Q: The target is a CHRD domain-containing protein from a Chitinophagaceae bacterium: MSSRLFTPFNIFKSGVIRVLAFASISLSMATGCSKDDQLTLRNEEFPITAVAGSGVSGTVFIAENLDSTFTITVKLNSTVKDTVHIMNIYNSGQSGNADISVKLVDIIGTGSAAIGETKNITQIIQNTGNYESVNYDEVLRNSKTLKVFYSKNQPDSLIAMATVGR

The starting binder is a nanobody, numbered sequentially along its chain: QVQLQESGGGLVQAGGSLRLSCAASGTTVSRLNVGWYRQAPGKERELVAGILTGNITHYADSVKSRFTISRDNAKNTVYLQMNSLKPEDTAVYYCAASDISDLGKIYWGQGTQVTVSS

Here is the predicted structure of the unmutated complex.
């Protein structure tokens, strides 16, 4: 009897690796010599706050990858159906600054929760327009603003934002 | 700095209509994202309708097609027209706004009671 429970298994966590949904949820976390024994990679999360009237909020996760790149994952608790939400992280914390540091993958709005994952980032765009190679620590060194917009067709309408970084 | 004053609440019979007003001061309403929220006793405050810059509107599923949000720049006011009211719409209704120049701040009105009798 009990063995069956183990089969369905503790999905969750193994956590660290949560780095991903770990699509491949393996495998019990066994101890040590268990698989991936080096794999508590760093991550941080920041709240995404709805603009008044939008109803769109969520969380952004920044996770270190094994190869010194990093991944930014945005989870929105709700989305606007039949839209494509564009998202960017900006070099400046001020509103209205068009100074994009990281272009994030778009989220297709379904009316429900949705996730967008921008994987294996190696560079950001500086204020000068030039690309700069950065790692996990460097991307977090200064606080930046993430903005979520209503749609590609109306990219000036902000629906949510986050302060990201230390 | 931005101030919001709601009005138009009251007691109404099921099937009736009310129009709520959110008068803004301290800035022009065209610069604001505005939401109408409601809170029934013992429940969390929920977004009912929003009008964002660019006149993009959003409605909760529970009020879609019955409620209409609109902006009148000349009167510096946002309206919520509520038709076909149901007892379930009974709540305190709050106007909230954020200015595009100060996106992290949300300004709240004091609220206006809407009571729908069966």

Where do they meet?

A: All structures and binding outcomes here are computed, not measured. The site spans target T49 to G55, together with V80, Y150, Q154, S157 to I159, and M161. The binder reaches it with all three CDR loops and two framework residues: Y37 hydrogen-bonds to the backbone of target G53, and L47 rests against target G53 and S54. Substitutions always refer to the binder, and the parent is the best design so far.

Q: In CDR3, S98 grazes target V51 and A52. Is S98R predicted to be better, worse or a tie?

A: Far worse. No reliable binding pose emerges. A long, charged arginine probably has too little room beside these small nonpolar residues.

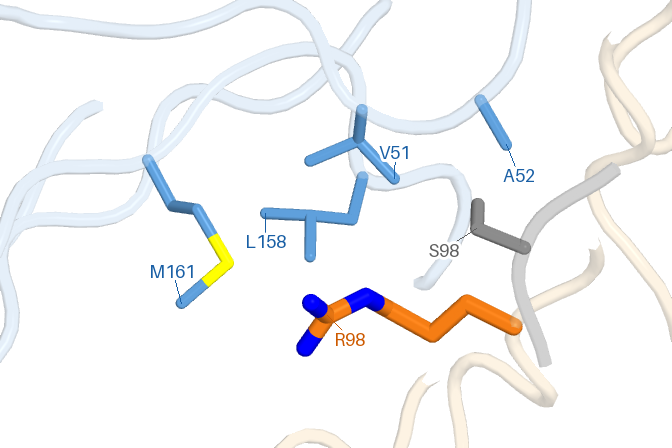
S98R near target V51, A52, L158 and M161, with the old side chain gray, the new one orange and target residues blue. Throughout, dashed lines are the polar contacts of just the one model drawn; some don't hold up in repeat predictions, and the text doesn't count them.

Q: In CDR2, G50 lightly touches target G53, while L52 packs against target G53 and S54. Does G50L+L52Q outperform the parent?

A: No, it is predicted to bind far worse, with no dependable pose. Leucine may crowd the space glycine leaves, or polar glutamine may spoil the packing.

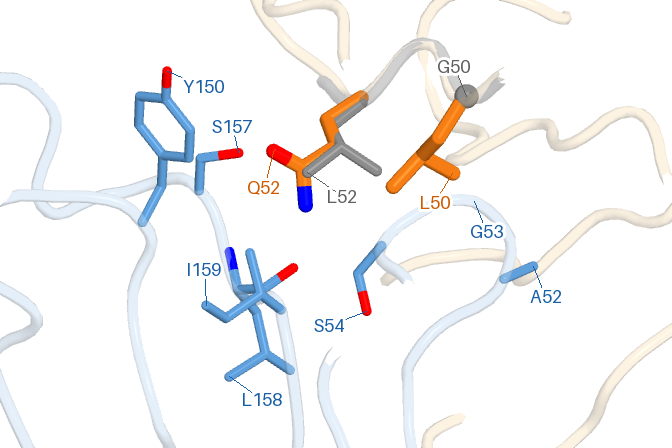
G50L+L52Q laid onto the parent's pose, near target A52, G53 and S54.

Q: L103 in CDR3 lies against target M161. Can L103P out-bind the parent?

A: Yes, in the prediction it can, and it becomes the parent. Proline keeps the M161 contact and adds target L158. Its nonpolar ring seems to suit this hydrophobic patch, and may also stiffen the loop.

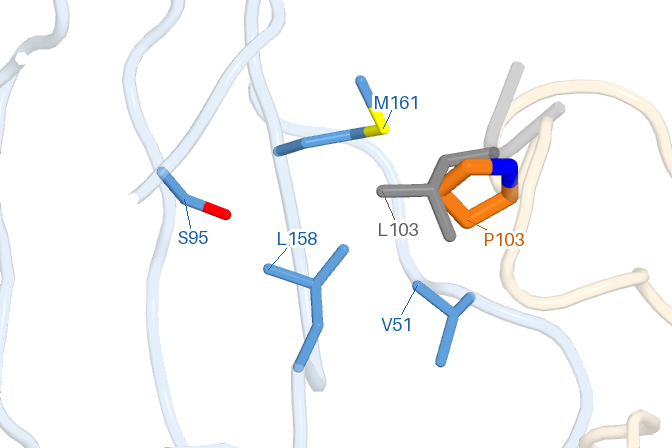
L103P beside target V51, L158 and M161.

Q: Next door, G104 just brushes target M161. What's the verdict on G104L?

A: Neutral: predicted binding is about the same, so the parent stays. Leucine packs against target T49 and M161. There is apparently room for it, but the added contact brings no clear gain.

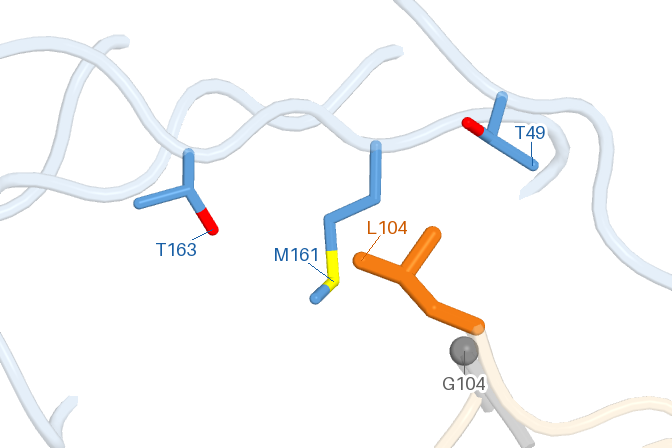
G104L with target T49, M161 and T163.

Q: V34 in CDR1 skims target A52 and G53, and A97 in CDR3 skims target A52. True or false: V34I+A97E would boost affinity.

A: False; predicted affinity stays about level, and neither is kept. Both positions remain marginal contacts, which may be why even a charge is tolerated. Binder N33 and I106 gain packing on target A52, without evident benefit.

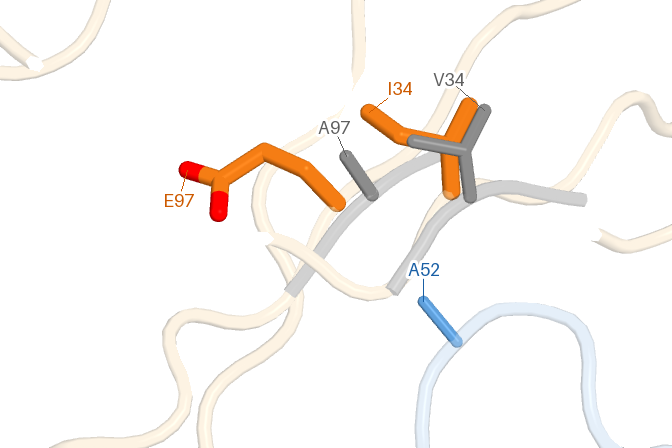
V34I+A97E next to target A52.

Q: In CDR2, G50 grazes target G53, L52 sits against target G53 and S54, and I56 against target Y150 and Q154. Would G50E+L52Y+I56L hurt the binder's grip?

A: Yes, it is expected to weaken binding sharply, and the complex cannot be placed with confidence. Extra bulk and charge near the target's glycine loop are plausible causes, though no one substitution can be blamed.

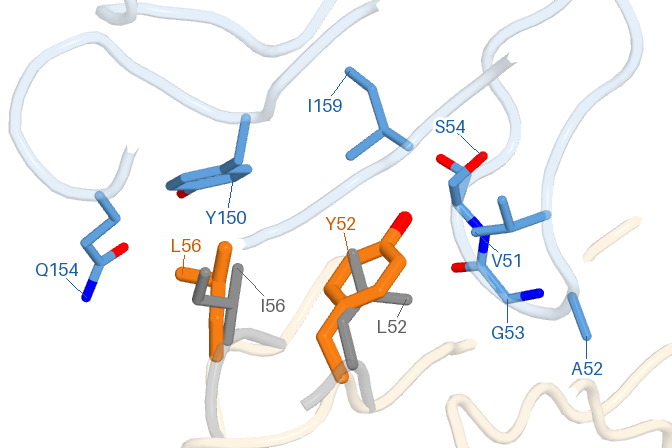
L52Y and I56L laid onto the parent's pose, near target G53, S54, Y150 and Q154.

Q: G50 lies at the edge of target G53, and in this parent S98 hydrogen-bonds to the backbone of target A52. Is G50R+S98D better, worse or a tie?

A: Far worse by prediction, with no credible pose. Arginine may not fit where glycine sits. Aspartate, unlike serine, cannot normally donate a side-chain hydrogen bond, so that link may suffer too.

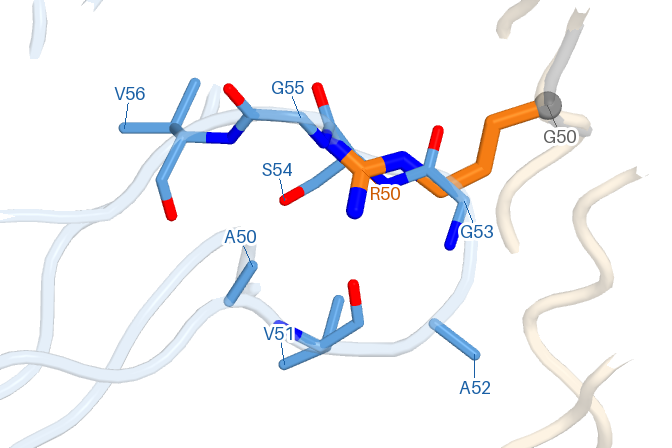
G50R laid onto the parent's pose, beside target A50 to V56.

Q: K105 in CDR3 makes no lasting contact with the target. Does K105N outperform the parent?

A: No, they are predicted to perform alike, and lysine stays. Asparagine is also out of contact, so the lost charge seems to matter little.

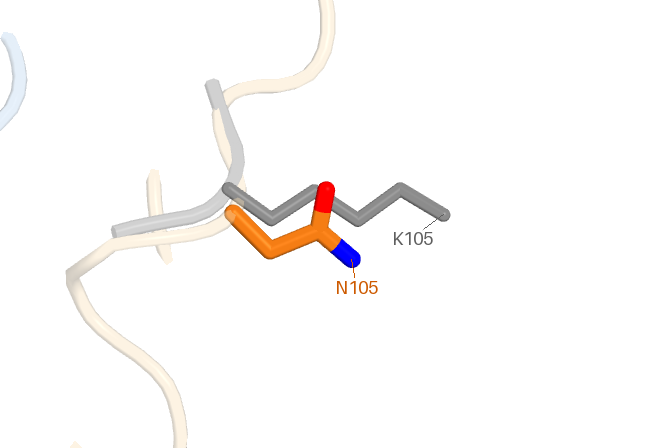
K105N, with no target residue close enough to draw.

Q: In CDR2, T53 makes a backbone hydrogen bond to target S157, while G54 has no steady contact. Can T53S+G54S out-bind the parent?

A: Yes, it is predicted to, and both are carried forward. The bond to target S157 passes from binder position 53 to the new binder S54. Binder N33 gains packing on target A52, while L52 loses it on target G53. The relocated bond may seat the loop better, but the credit belongs to the pair.

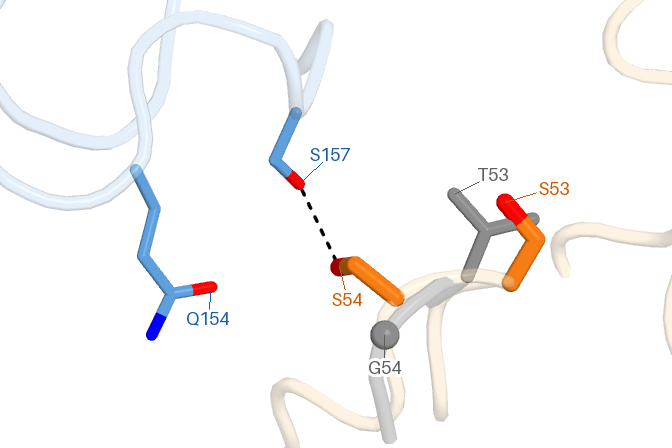
T53S+G54S near target Q154 and S157, with the old binder laid onto the new pose.

Q: N33 in CDR1 now nestles against target V51 and A52. What's the verdict on N33L?

A: Unfavourable, with much weaker predicted binding and no trustworthy pose. Leucine might seem a natural partner for those residues, but asparagine's smaller size or polar amide is apparently needed here.

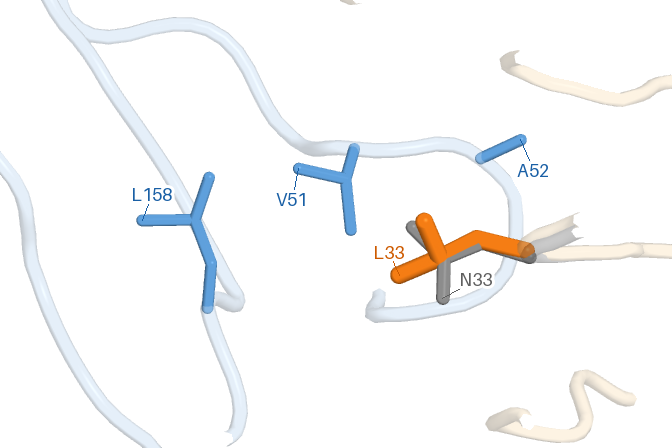
N33L laid onto the parent's pose, near target V51, A52 and L158.

Q: G35 in CDR1 grazes target A52 and G53, H58 in CDR2 grazes target G53 to G55, and S101 in CDR3 has no steady contact. True or false: G35P+H58F+S101T would boost affinity.

A: False; predicted affinity falls steeply, and the pose is uncertain. Proline could distort the binder's strand, or phenylalanine could crowd the target loop. This variant cannot separate the causes.

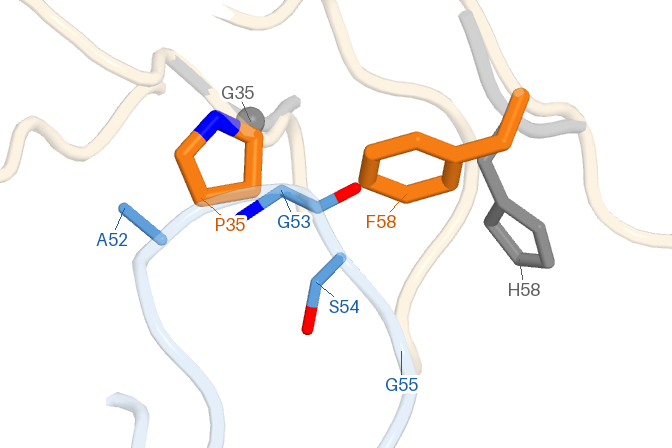
G35P and H58F laid onto the parent's pose, near target A52 to G55.

Q: Binder S54 hydrogen-bonds to target S157, and A97 only brushes target A52. Would S54T+A97V hurt the grip?

A: No, predicted binding holds about steady, and the parent is unchanged. Threonine keeps the bond and also packs on target S157, while valine remains a slight contact. Both serine and threonine offer a hydroxyl, which is probably what counts.

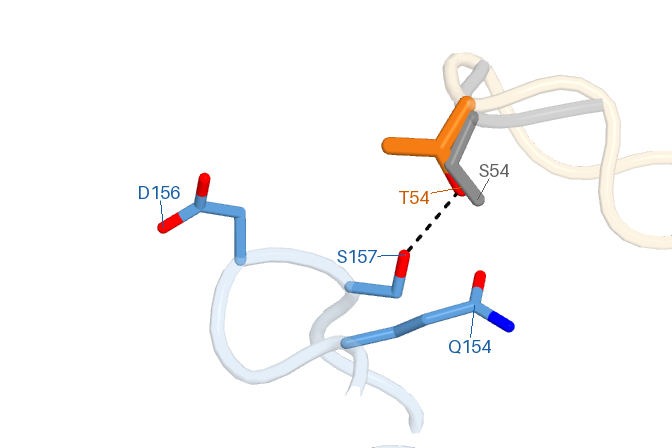
S54T with target Q154, D156 and S157.

Q: H58 lightly touches target G53, S54 and G55. Is H58Y alone better, worse or a tie?

A: Far worse in the prediction, with no convincing pose. The larger aromatic ring likely fits poorly against this loop, which could also apply to the earlier phenylalanine.

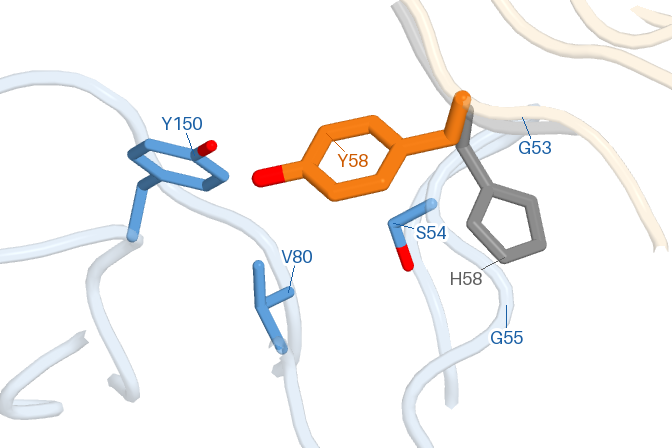
H58Y laid onto the parent's pose, near target G53 to G55, V80 and Y150.

Q: G50 still skims target G53, and L52 rests on target S54. Does G50S+L52M outperform the parent?

A: No, it is predicted to underperform badly, and no pose is well supported even with these modest changes. Every variant replacing G50 fares this way, suggesting a very tight fit. Each also changes another position, however, so the case for glycine is indirect.

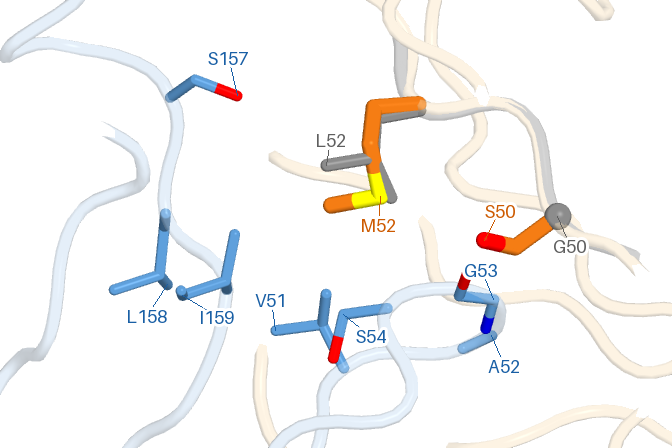
G50S+L52M laid onto the parent's pose, near target V51 to S54 and S157 to I159.

Q: S101 has no stable partner on the target. Can S101N out-bind the parent?

A: No, the prediction is a tie, and serine stays. Asparagine finds no stable partner either, so the position seems peripheral.

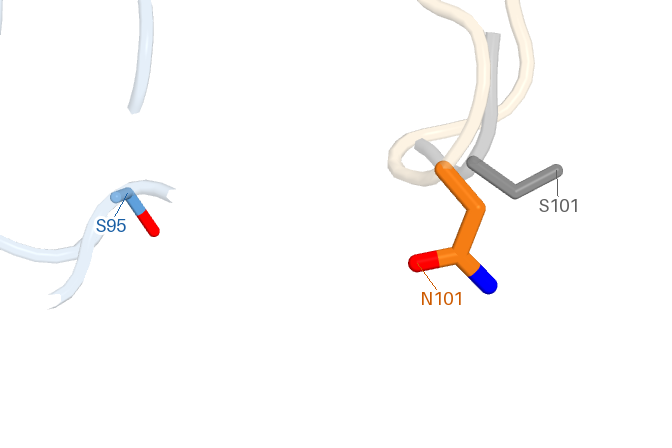
S101N near target S95.

Q: H58 grazes target G53 to G55, while in CDR3, G104 grazes target M161 and I106 grazes target A50. What's the verdict on H58L+G104L+I106F?

A: Favourable: predicted binding improves, and all three join the parent. Binder L58 packs on target S54 and V80, L104 on target T49, V51 and M161, and F106 on target V51 and A52. Binder P103 also reaches target V51, while L52 loses its packing on target S54.

Broader hydrophobic packing is the likely reason, with leucine perhaps fitting at position 58 where larger rings do not. G104L alone ties in an earlier parent, so the gain may come from the other substitutions or from the combination.

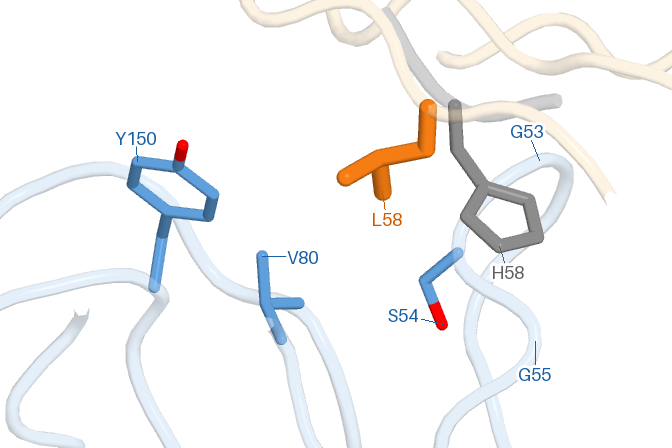
H58L with target G53 to G55, V80 and Y150.

Q: I56 lies against target Y150 and Q154. True or false: I56F would boost affinity.

A: False; predicted affinity goes down, and isoleucine stays. Phenylalanine keeps the contact with target Y150 but loses Q154. A flat ring seems to fill this spot less well than a compact, branched side chain.

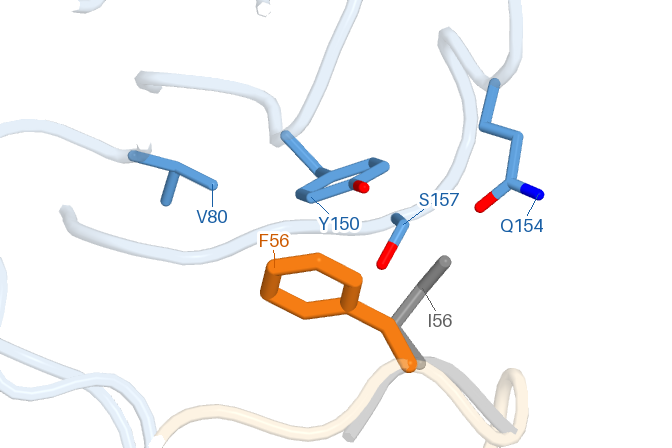
I56F with target V80, Y150, Q154 and S157.

Q: T28 in CDR1, and D99 and S101 in CDR3, have no persistent target contacts. Would T28S+D99T+S101E hurt the grip?

A: No, binding is expected to hold about steady, and none is adopted. The new residues also stay off the interface, which probably explains why moving a negative charge has little effect.

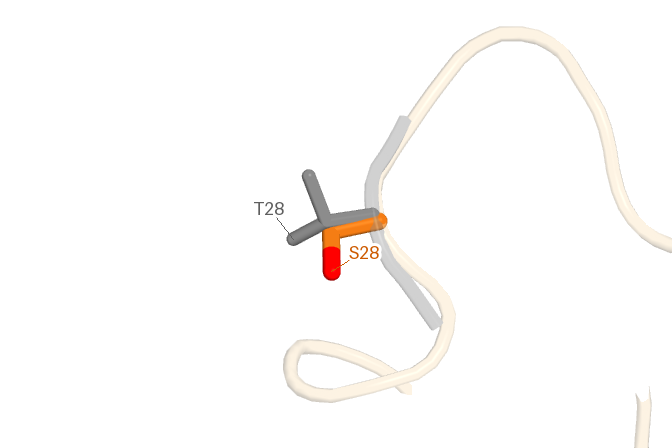
T28S, with no target residue close enough to draw.

Q: Which design comes out best overall?

A: The one carrying T53S+G54S+H58L+L103P+G104L+I106F. It has a confidently modelled interface and is predicted to bind far better than the starting nanobody.

Its sequence is: QVQLQESGGGLVQAGGSLRLSCAASGTTVSRLNVGWYRQAPGKERELVAGILSSNITLYADSVKSRFTISRDNAKNTVYLQMNSLKPEDTAVYYCAASDISDPLKFYWGQGTQVTVSS

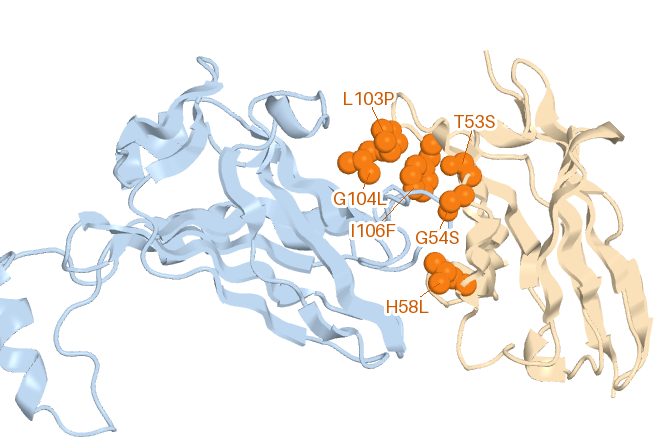
The whole final complex, with the target pale blue, the binder pale orange and the side chains that differ from the start as orange spheres.

Q: What does this target want from a binder?

A: The predictions favor nonpolar CDR3 side chains, here P103, L104 and F106, spread over target T49, V51, A52, L158 and M161. In CDR2 they favor aliphatic residues, with I56 against target Y150 and Q154 and L58 against target S54 and V80. Serine or threonine at binder position 54 supplies the hydrogen bond to target S157.

Around target V51 to S54, they favor keeping the binder's small, polar N33 and S98. Framework Y37 and L47 go unvaried, but still provide a hydrogen bond to the target backbone and packing on that loop. Binder G35, G50 and L52 are safest left alone, though the evidence comes only from combined substitutions.

The changes to avoid in the binder are leucine at 33, arginine at 98, phenylalanine at 56 and large aromatic rings at 58. The swaps tried at 28, 34, 97, 99, 101 and 105, at or beyond the edge of the interface, offer no clear predicted gain.